# Tuning a nanobody against a thioredoxin domain

A tryptophan sits in a loop beside a cysteine on our target, a thioredoxin domain-containing protein from Cytophagales. Its broad aromatic ring is the landmark of a site formed largely by loops.

Target sequence: MNRLRMMAVLAGVLLTTAASAQQVRVIKLPELQKLLNRQNDTIYVVNFWATWCAPCVKELPHFEQLNTTYAKQKVKVLLVSMDYASQLDKKVIPFVQKWALKSEVVLLNETDPNSWIDKVDPKWTGAIPFTLIYHKQKRATFEQEFTQAELTAQLQKFLP

Starting nanobody: QVQLQESGGGLVQPGGSLRLSCAASGFKSKKYPISWVRQAPEKGLEWVSTITGRRGKTYYKDSVKGRFTVSRDNAKNTLYLQMNSLKPEDAAQYYCARTLGRGDMPNPDQPFLRGQGTQVTVSS

Modelled complex:
């Protein structure tokens, strides 16, 4: 009796955790701005990408490794897809599943880049891949494809 | 601030000519392919022409080949579309567009930067 109840509780917890890791939230600009301005001890590495962006896809493993390697040092990766929302089920979710992405993925459902790019960073030309690293008020932005070493070196400037 | 601003539209008779301009600011236009697209009433966006980044290769929709010429003035950071032998079916709102990726050609599955557009009207 007690062993069966304990096993059911453990199974329930595992299923809940797995389900949460596979979801891709669709957000708009106000929610993105909240995700880019969090005031806590976590260092956020925010990467703007799309399934159609070959250099974005090429560097994604570097962000995944960063998210895993530095988790205990309060580093968290956020992957912001710039795919159209109409491509969520057809391209984005299958991509997240196929590549087993463990970092948080959101889809930015803003159809007019002119309306929001400057609100992320006034120096950004809108080209992807684009990465924002921040901790509270400290920020750095990068309009480039990273190697693993380059990405790690930039993150290390935020670590104590 | 990244901006594209189209101008030079107007009313012409069939067979007439117009030159459209696209002033770019906040980025160097020679680093990106820039496309002309158009939209007629109750129709979707239609690709017209592209000029590639540094090499400046040009591509045209078949229906405008020989009539339209796309060009870039790097010193002015400005693109042009010379439109000759205009037809009623060329009437549309014209936009210059830059993709957010680094590819050479527009893709309908990708978002793009554009201006407010400029109207071309061909009266018969």

All structures here are predicted, and every binding outcome is computed from them rather than measured. Numbering runs sequentially along each chain, without an antibody numbering scheme.

Initially, the binder's CDR3 loop lies against the target's tryptophan, W52, along with Y84 and P113, and pairs with the backbone of I128. CDR1 meets target T125 and A127. Each variant mutates the parent sequence, meaning the best binder so far, and is compared with it.

## 1. P111L and L113I

In CDR3, P111 rests against target W52 and Y84, while L113 touches target P113 and N114. Replacing both is predicted to weaken binding sharply. The variant has no reliable bound arrangement, so its contacts cannot show which mutation is responsible.

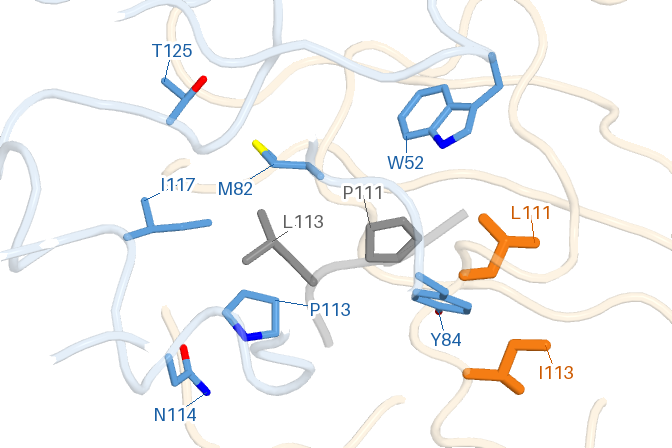
P111L and L113I near target W52, Y84, P113 and N114, with old side chains gray, new ones orange and target residues blue. The close-ups each come from a single predicted structure, whose polar contacts are dashed; the text follows the consensus of the predictions, so the two can differ.

## 2. P111V

Here valine alone replaces the proline facing target W52 and Y84. Predicted affinity decreases steeply, and the binder's placement becomes uncertain. A nonpolar side chain is apparently not enough, perhaps because proline's ring also shapes the loop.

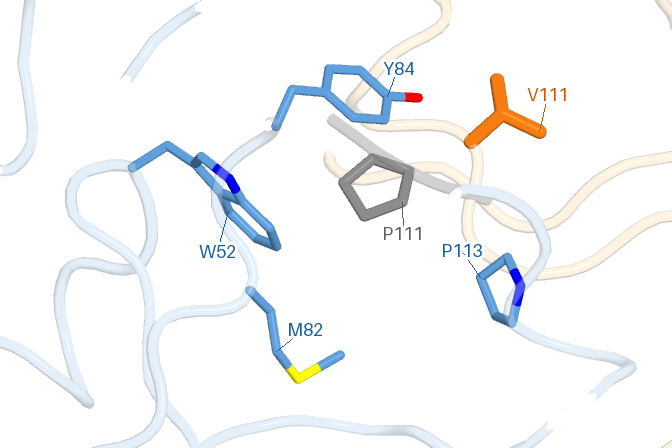
P111V, overlaid on the parent's pose, beside target W52, M82, Y84 and P113.

## 3. L100R, P108Y, D109M and P111F

Binder L100 touches target P113 and G126 and shares a backbone hydrogen bond with I128. Further along CDR3, P108 and D109 graze target Y84, and P111 meets both W52 and Y84. Together, the mutations are predicted to weaken binding greatly. No dependable complex emerges; a charge at 100 and the loss of two prolines are plausible causes.

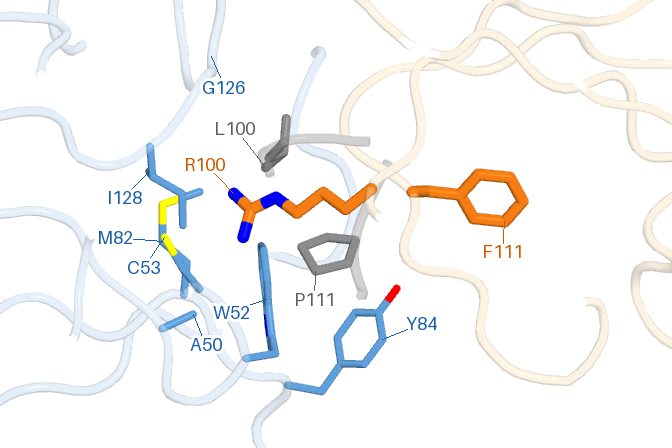
L100R and P111F, placed on the parent's pose, near target W52, Y84, G126 and I128.

## 4. F27Q and R102V

F27 in CDR1 leans on target T125, while R102 in CDR3 brushes target A127, I128 and E143. A large decrease in predicted affinity follows, with no settled docking position. Losing either the aromatic packing or a positive charge near the acidic E143 could account for it.

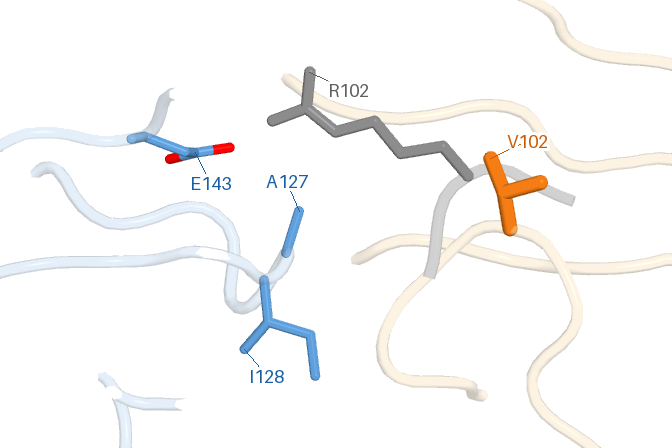
R102V beside target A127, I128 and E143.

## 5. F27L and D109M

Leucine replaces the binder's ring against target T125, and methionine replaces the aspartate that skims target Y84. This pair is predicted to weaken binding severely, leaving the interface unresolved. Both variants lacking F27 fare poorly, which suggests that the ring matters, though neither isolates it.

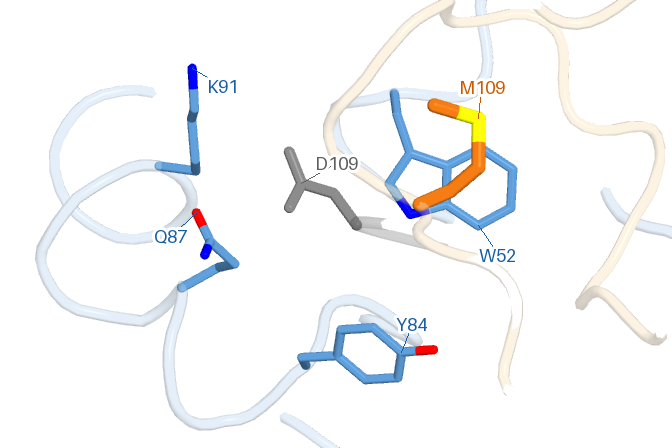
D109M near target W52, Y84, Q87 and K91.

## 6. L100D

Binder L100, which lies against target P113 and G126 and bonds to the I128 backbone, becomes aspartate. Predicted affinity decreases dramatically, and the binder cannot be placed reliably. Aspartate could make the same backbone bond, so the likely problem is burying a carboxylate in largely nonpolar surroundings.

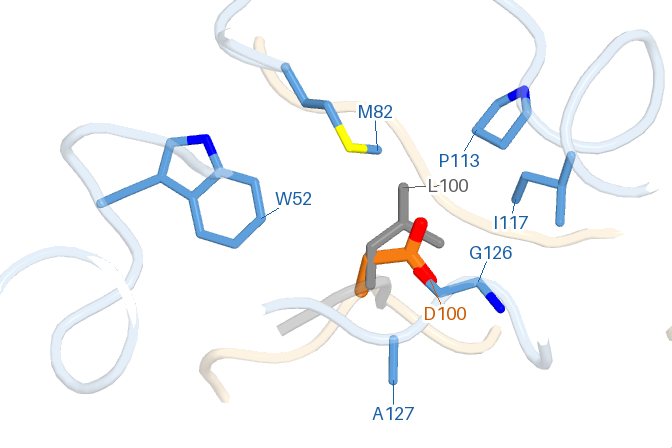
L100D, overlaid on the parent's pose, among target W52, M82, P113 and G126.

## 7. P111R

Arginine takes the place of the CDR3 proline against target W52 and Y84. The mutation is predicted to strengthen binding and joins the parent sequence.

R111 keeps both aromatic contacts and adds a hydrogen bond to the backbone of target E110. Nearby, the backbone of binder D109 gains a hydrogen bond to target W52. Arginine probably succeeds where valine does not because its long stem can lie along the rings while its tip reaches a backbone carbonyl.

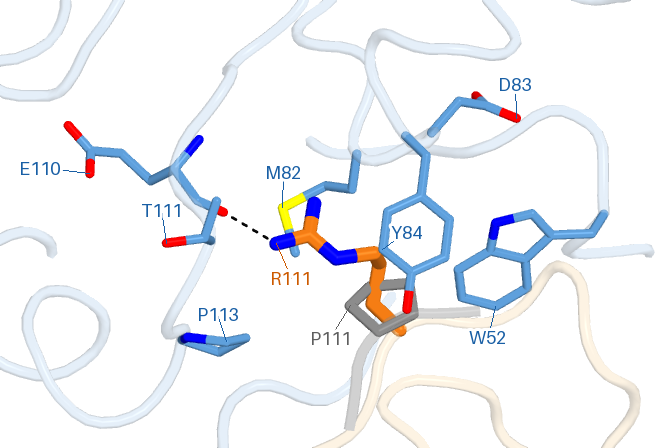
P111R with target W52, M82, Y84 and E110.

## 8. G101T and D109L

Binder G101 only grazes target W52, whereas D109 now rests on that ring, bonds to it through its backbone and forms a salt bridge with target K91. With both mutated, predicted affinity decreases sharply and no trustworthy pose remains. Leucine cannot make the salt bridge, a possible cause, but threonine may also contribute.

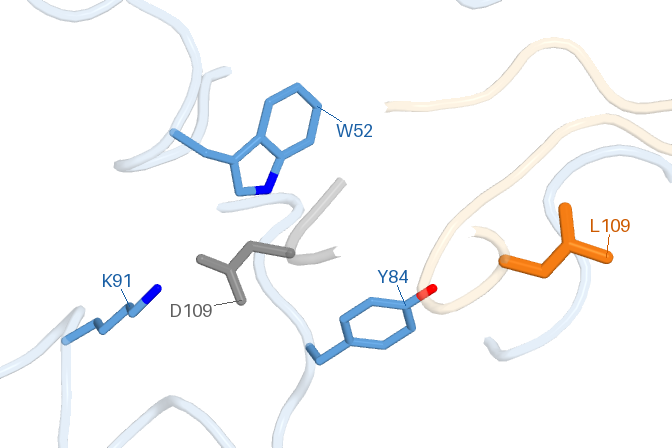
D109L, set on the parent's pose, near target W52, Y84 and K91.

## 9. Y32F and G53A

In the current parent sequence, CDR1's Y32 makes only glancing contact with target T125, A127 and E143, and CDR2's G53 has no lasting contact. Predicted affinity increases, and both mutations are carried forward.

F32 settles against target A127. Removing the hydroxyl may suit that small nonpolar surface. A53 stays off the interface but could stiffen its loop, so the credit cannot be divided.

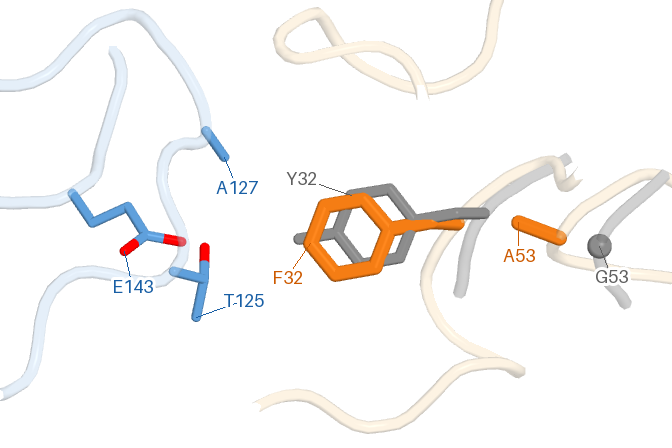
Y32F and G53A, shown with target T125, A127 and E143.

## 10. F27H, R98S, R111E and L113I

Binder F27 touches target T125, and R98 hydrogen-bonds to that residue's backbone. Binder R111 meets target W52 and Y84 and the backbones of M82 and E110, while binder L113 contacts target P113 and N114. The combination is predicted to weaken binding drastically, with no credible complex. Removing both arginines is a likely contributor: serine is short, and glutamate cannot donate hydrogen bonds to carbonyls.

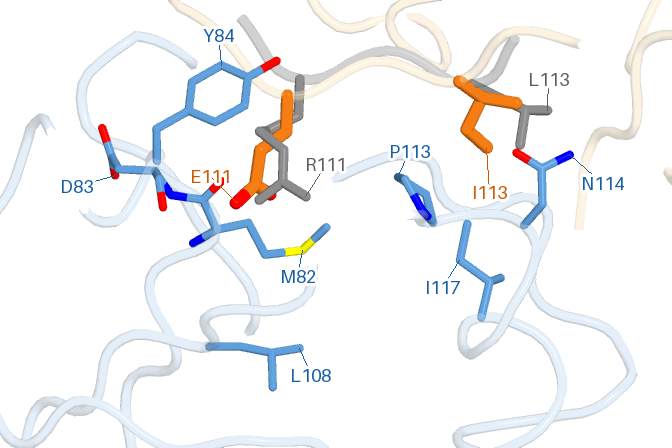
R111E and L113I, superimposed on the parent's pose, near target M82, Y84, P113 and N114.

## 11. S29F

S29 in CDR1 has no consistent contact with the target. Phenylalanine here is predicted to weaken binding. The ring finds no partner either, but CDR3's contacts shift. Binder L113 gains target I117, L100 loses target P113, and R111 loses its packing on target W52 and its bond to M82. The effect seems indirect, and the contacts do not reveal how it travels.

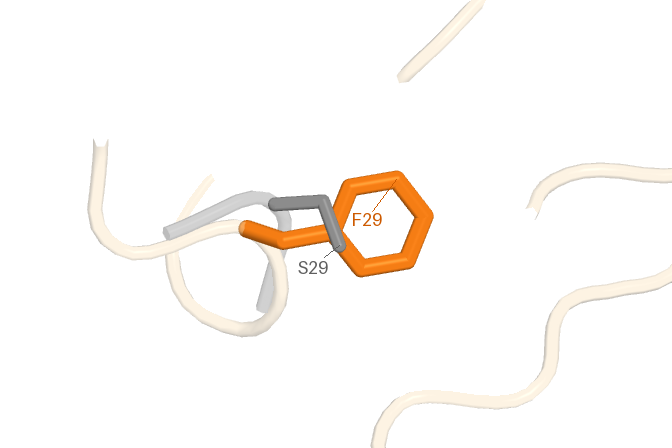
S29F, with no target residue close enough to draw.

## 12. G101V and G103S

Of these CDR3 glycines, G101 lightly touches target W52 and I128, and G103 has no stable contact. Predicted affinity decreases greatly, and the bound geometry is uncertain. Glycine allows backbone angles that other residues resist, so replacing both may strain the loop.

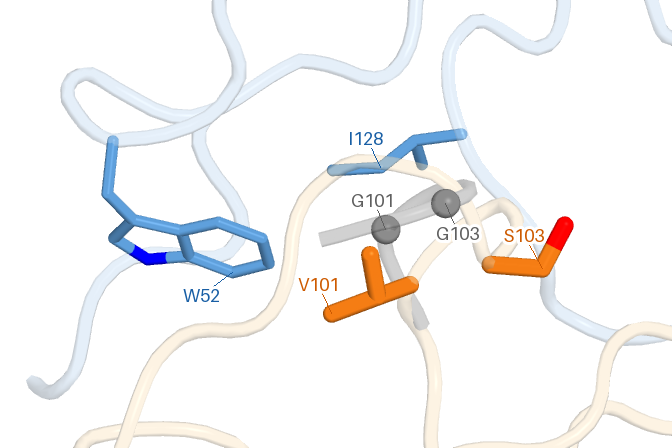
G101V and G103S with target W52 and I128.

## 13. P33G and G101V

Valine again replaces the glycine near target W52 and I128, now alongside a mutation of P33, a CDR1 residue off the interface. Predicted affinity is essentially unchanged, so the parent sequence stays.

V101 nestles against target W52, C53, P55 and I128. Binder L100 trades target P113 and G126 for W52 and I128, R111 gains target M82, and D109 loses its bond to target W52. These changes may cancel, or P33G may hide a gain. Valine evidently can fit, which points to G103S, alone or in combination, as the trouble in variant 12.

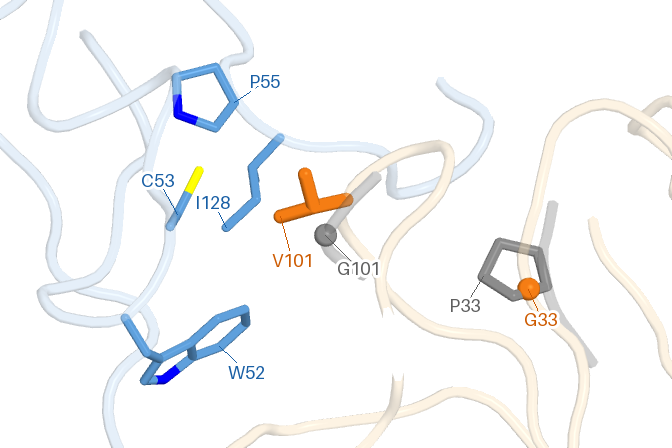
G101V and P33G, shown with target W52, C53, P55 and I128.

## 14. R54K, G101V, P106F and Q110Y

Neither R54 in CDR2 nor P106 in CDR3 holds a target contact. Binder G101 skims target W52 and I128, while Q110 rests on W52 and bonds through its backbone to target Y84. This set is predicted to strengthen binding, and all four mutations enter the parent sequence.

V101 again covers target W52, C53, P55 and I128, with the same shifts at binder L100 and D109. Y110 preserves the glutamine's contacts, R111 adds a bond to the target D83 backbone, and K54 and F106 remain off the interface. Valine and tyrosine may together enclose the tryptophan better, but no variant isolates either.

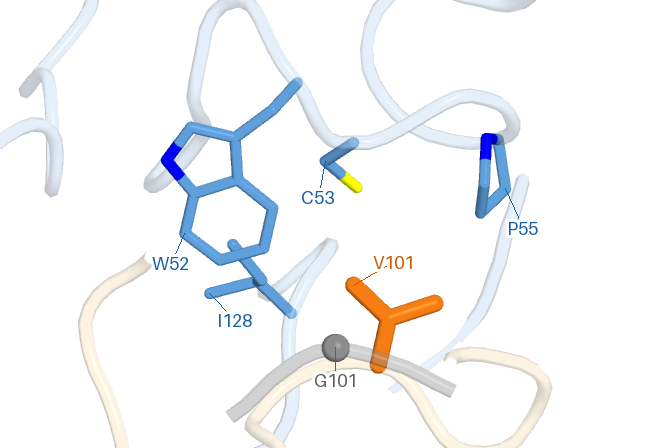
G101V against target W52, C53, P55 and I128.

## 15. L100Y, D109N, Y110F and L113D

Binder L100 now lies against target W52 and I128, D109 brushes target Y84, Y110 engages both target rings, and L113 touches target P113. Predicted affinity decreases steeply, without a well-defined complex. Tyrosine may crowd position 100, and aspartate at 113 would put a charge against a nonpolar proline.

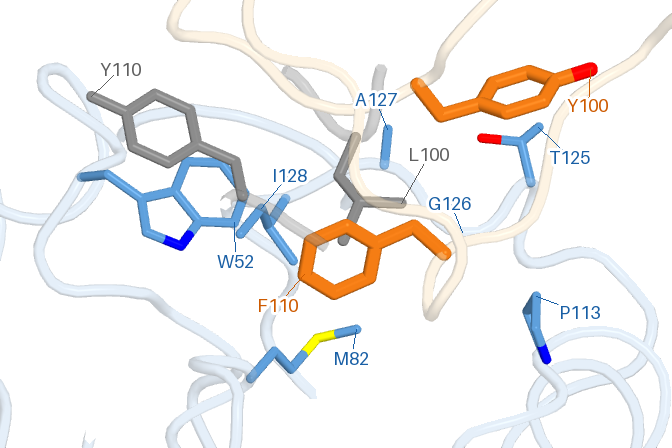
L100Y and Y110F near target W52, P113, G126 and I128.

## 16. R111I and F112V

Binder R111 hydrogen-bonds to the backbones of target M82, D83, L108 and E110 and rests against Y84 and P113, which binder F112 only grazes. The two mutations are predicted to weaken binding severely, and no reliable pose is found. Isoleucine cannot supply arginine's hydrogen bonds, the likeliest explanation, although F112V may also unsettle the loop.

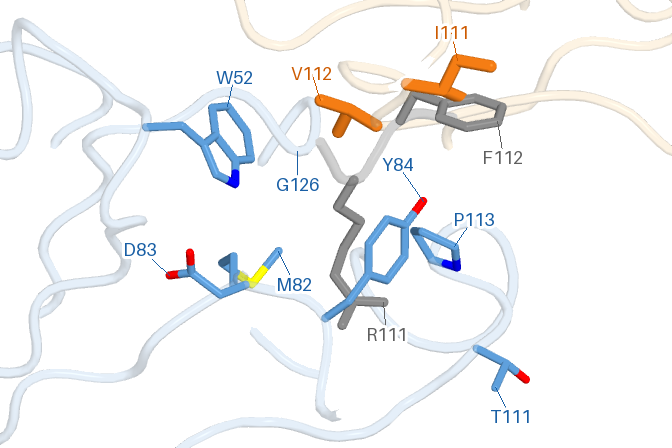
R111I and F112V, overlaid on the parent's pose, near target M82, D83, Y84 and P113.

## What this target wants from a binder

The best design is variant 14, which carries Y32F, G53A, R54K, G101V, P106F, Q110Y and P111R. Its predicted affinity is far above that of the start, and its interface is modelled with confidence.

Final sequence: QVQLQESGGGLVQPGGSLRLSCAASGFKSKKFPISWVRQAPEKGLEWVSTITAKRGKTYYKDSVKGRFTVSRDNAKNTLYLQMNSLKPEDAAQYYCARTLVRGDMFNPDYRFLRGQGTQVTVSS

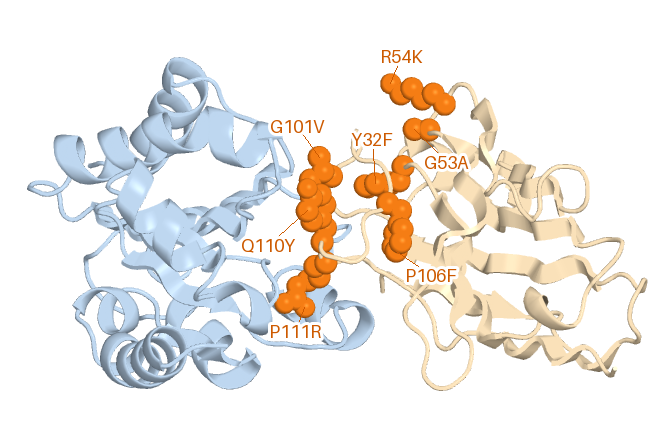
The final complex, with the target pale blue, the binder pale orange and side chains that differ from the start as orange spheres.

The predictions favor arginine at binder position 111, where it can lie along target Y84 and reach several backbone carbonyls. They also favor leucine at 100, against target W52 and I128, with its backbone paired to I128. Single mutations support both preferences.

Evidence from combined mutations is less direct. It favors valine at 101 and tyrosine at 110 around target W52, phenylalanines at 27 and 32 against target T125 and A127, and leucine at 113 against target P113. The final model also uses binder R98 to bond to the target T125 backbone, and R102 to form a salt bridge with target E143.

The predictions argue against aspartate at 100, purely nonpolar replacements at 111 and a bulky ring at 29. Mutations of binder G103 or D109 also deserve caution, although they appear only alongside others. Overall, the favored binder covers the tryptophan patch with nonpolar surface and uses long hydrogen-bond donors to reach the target backbone nearby.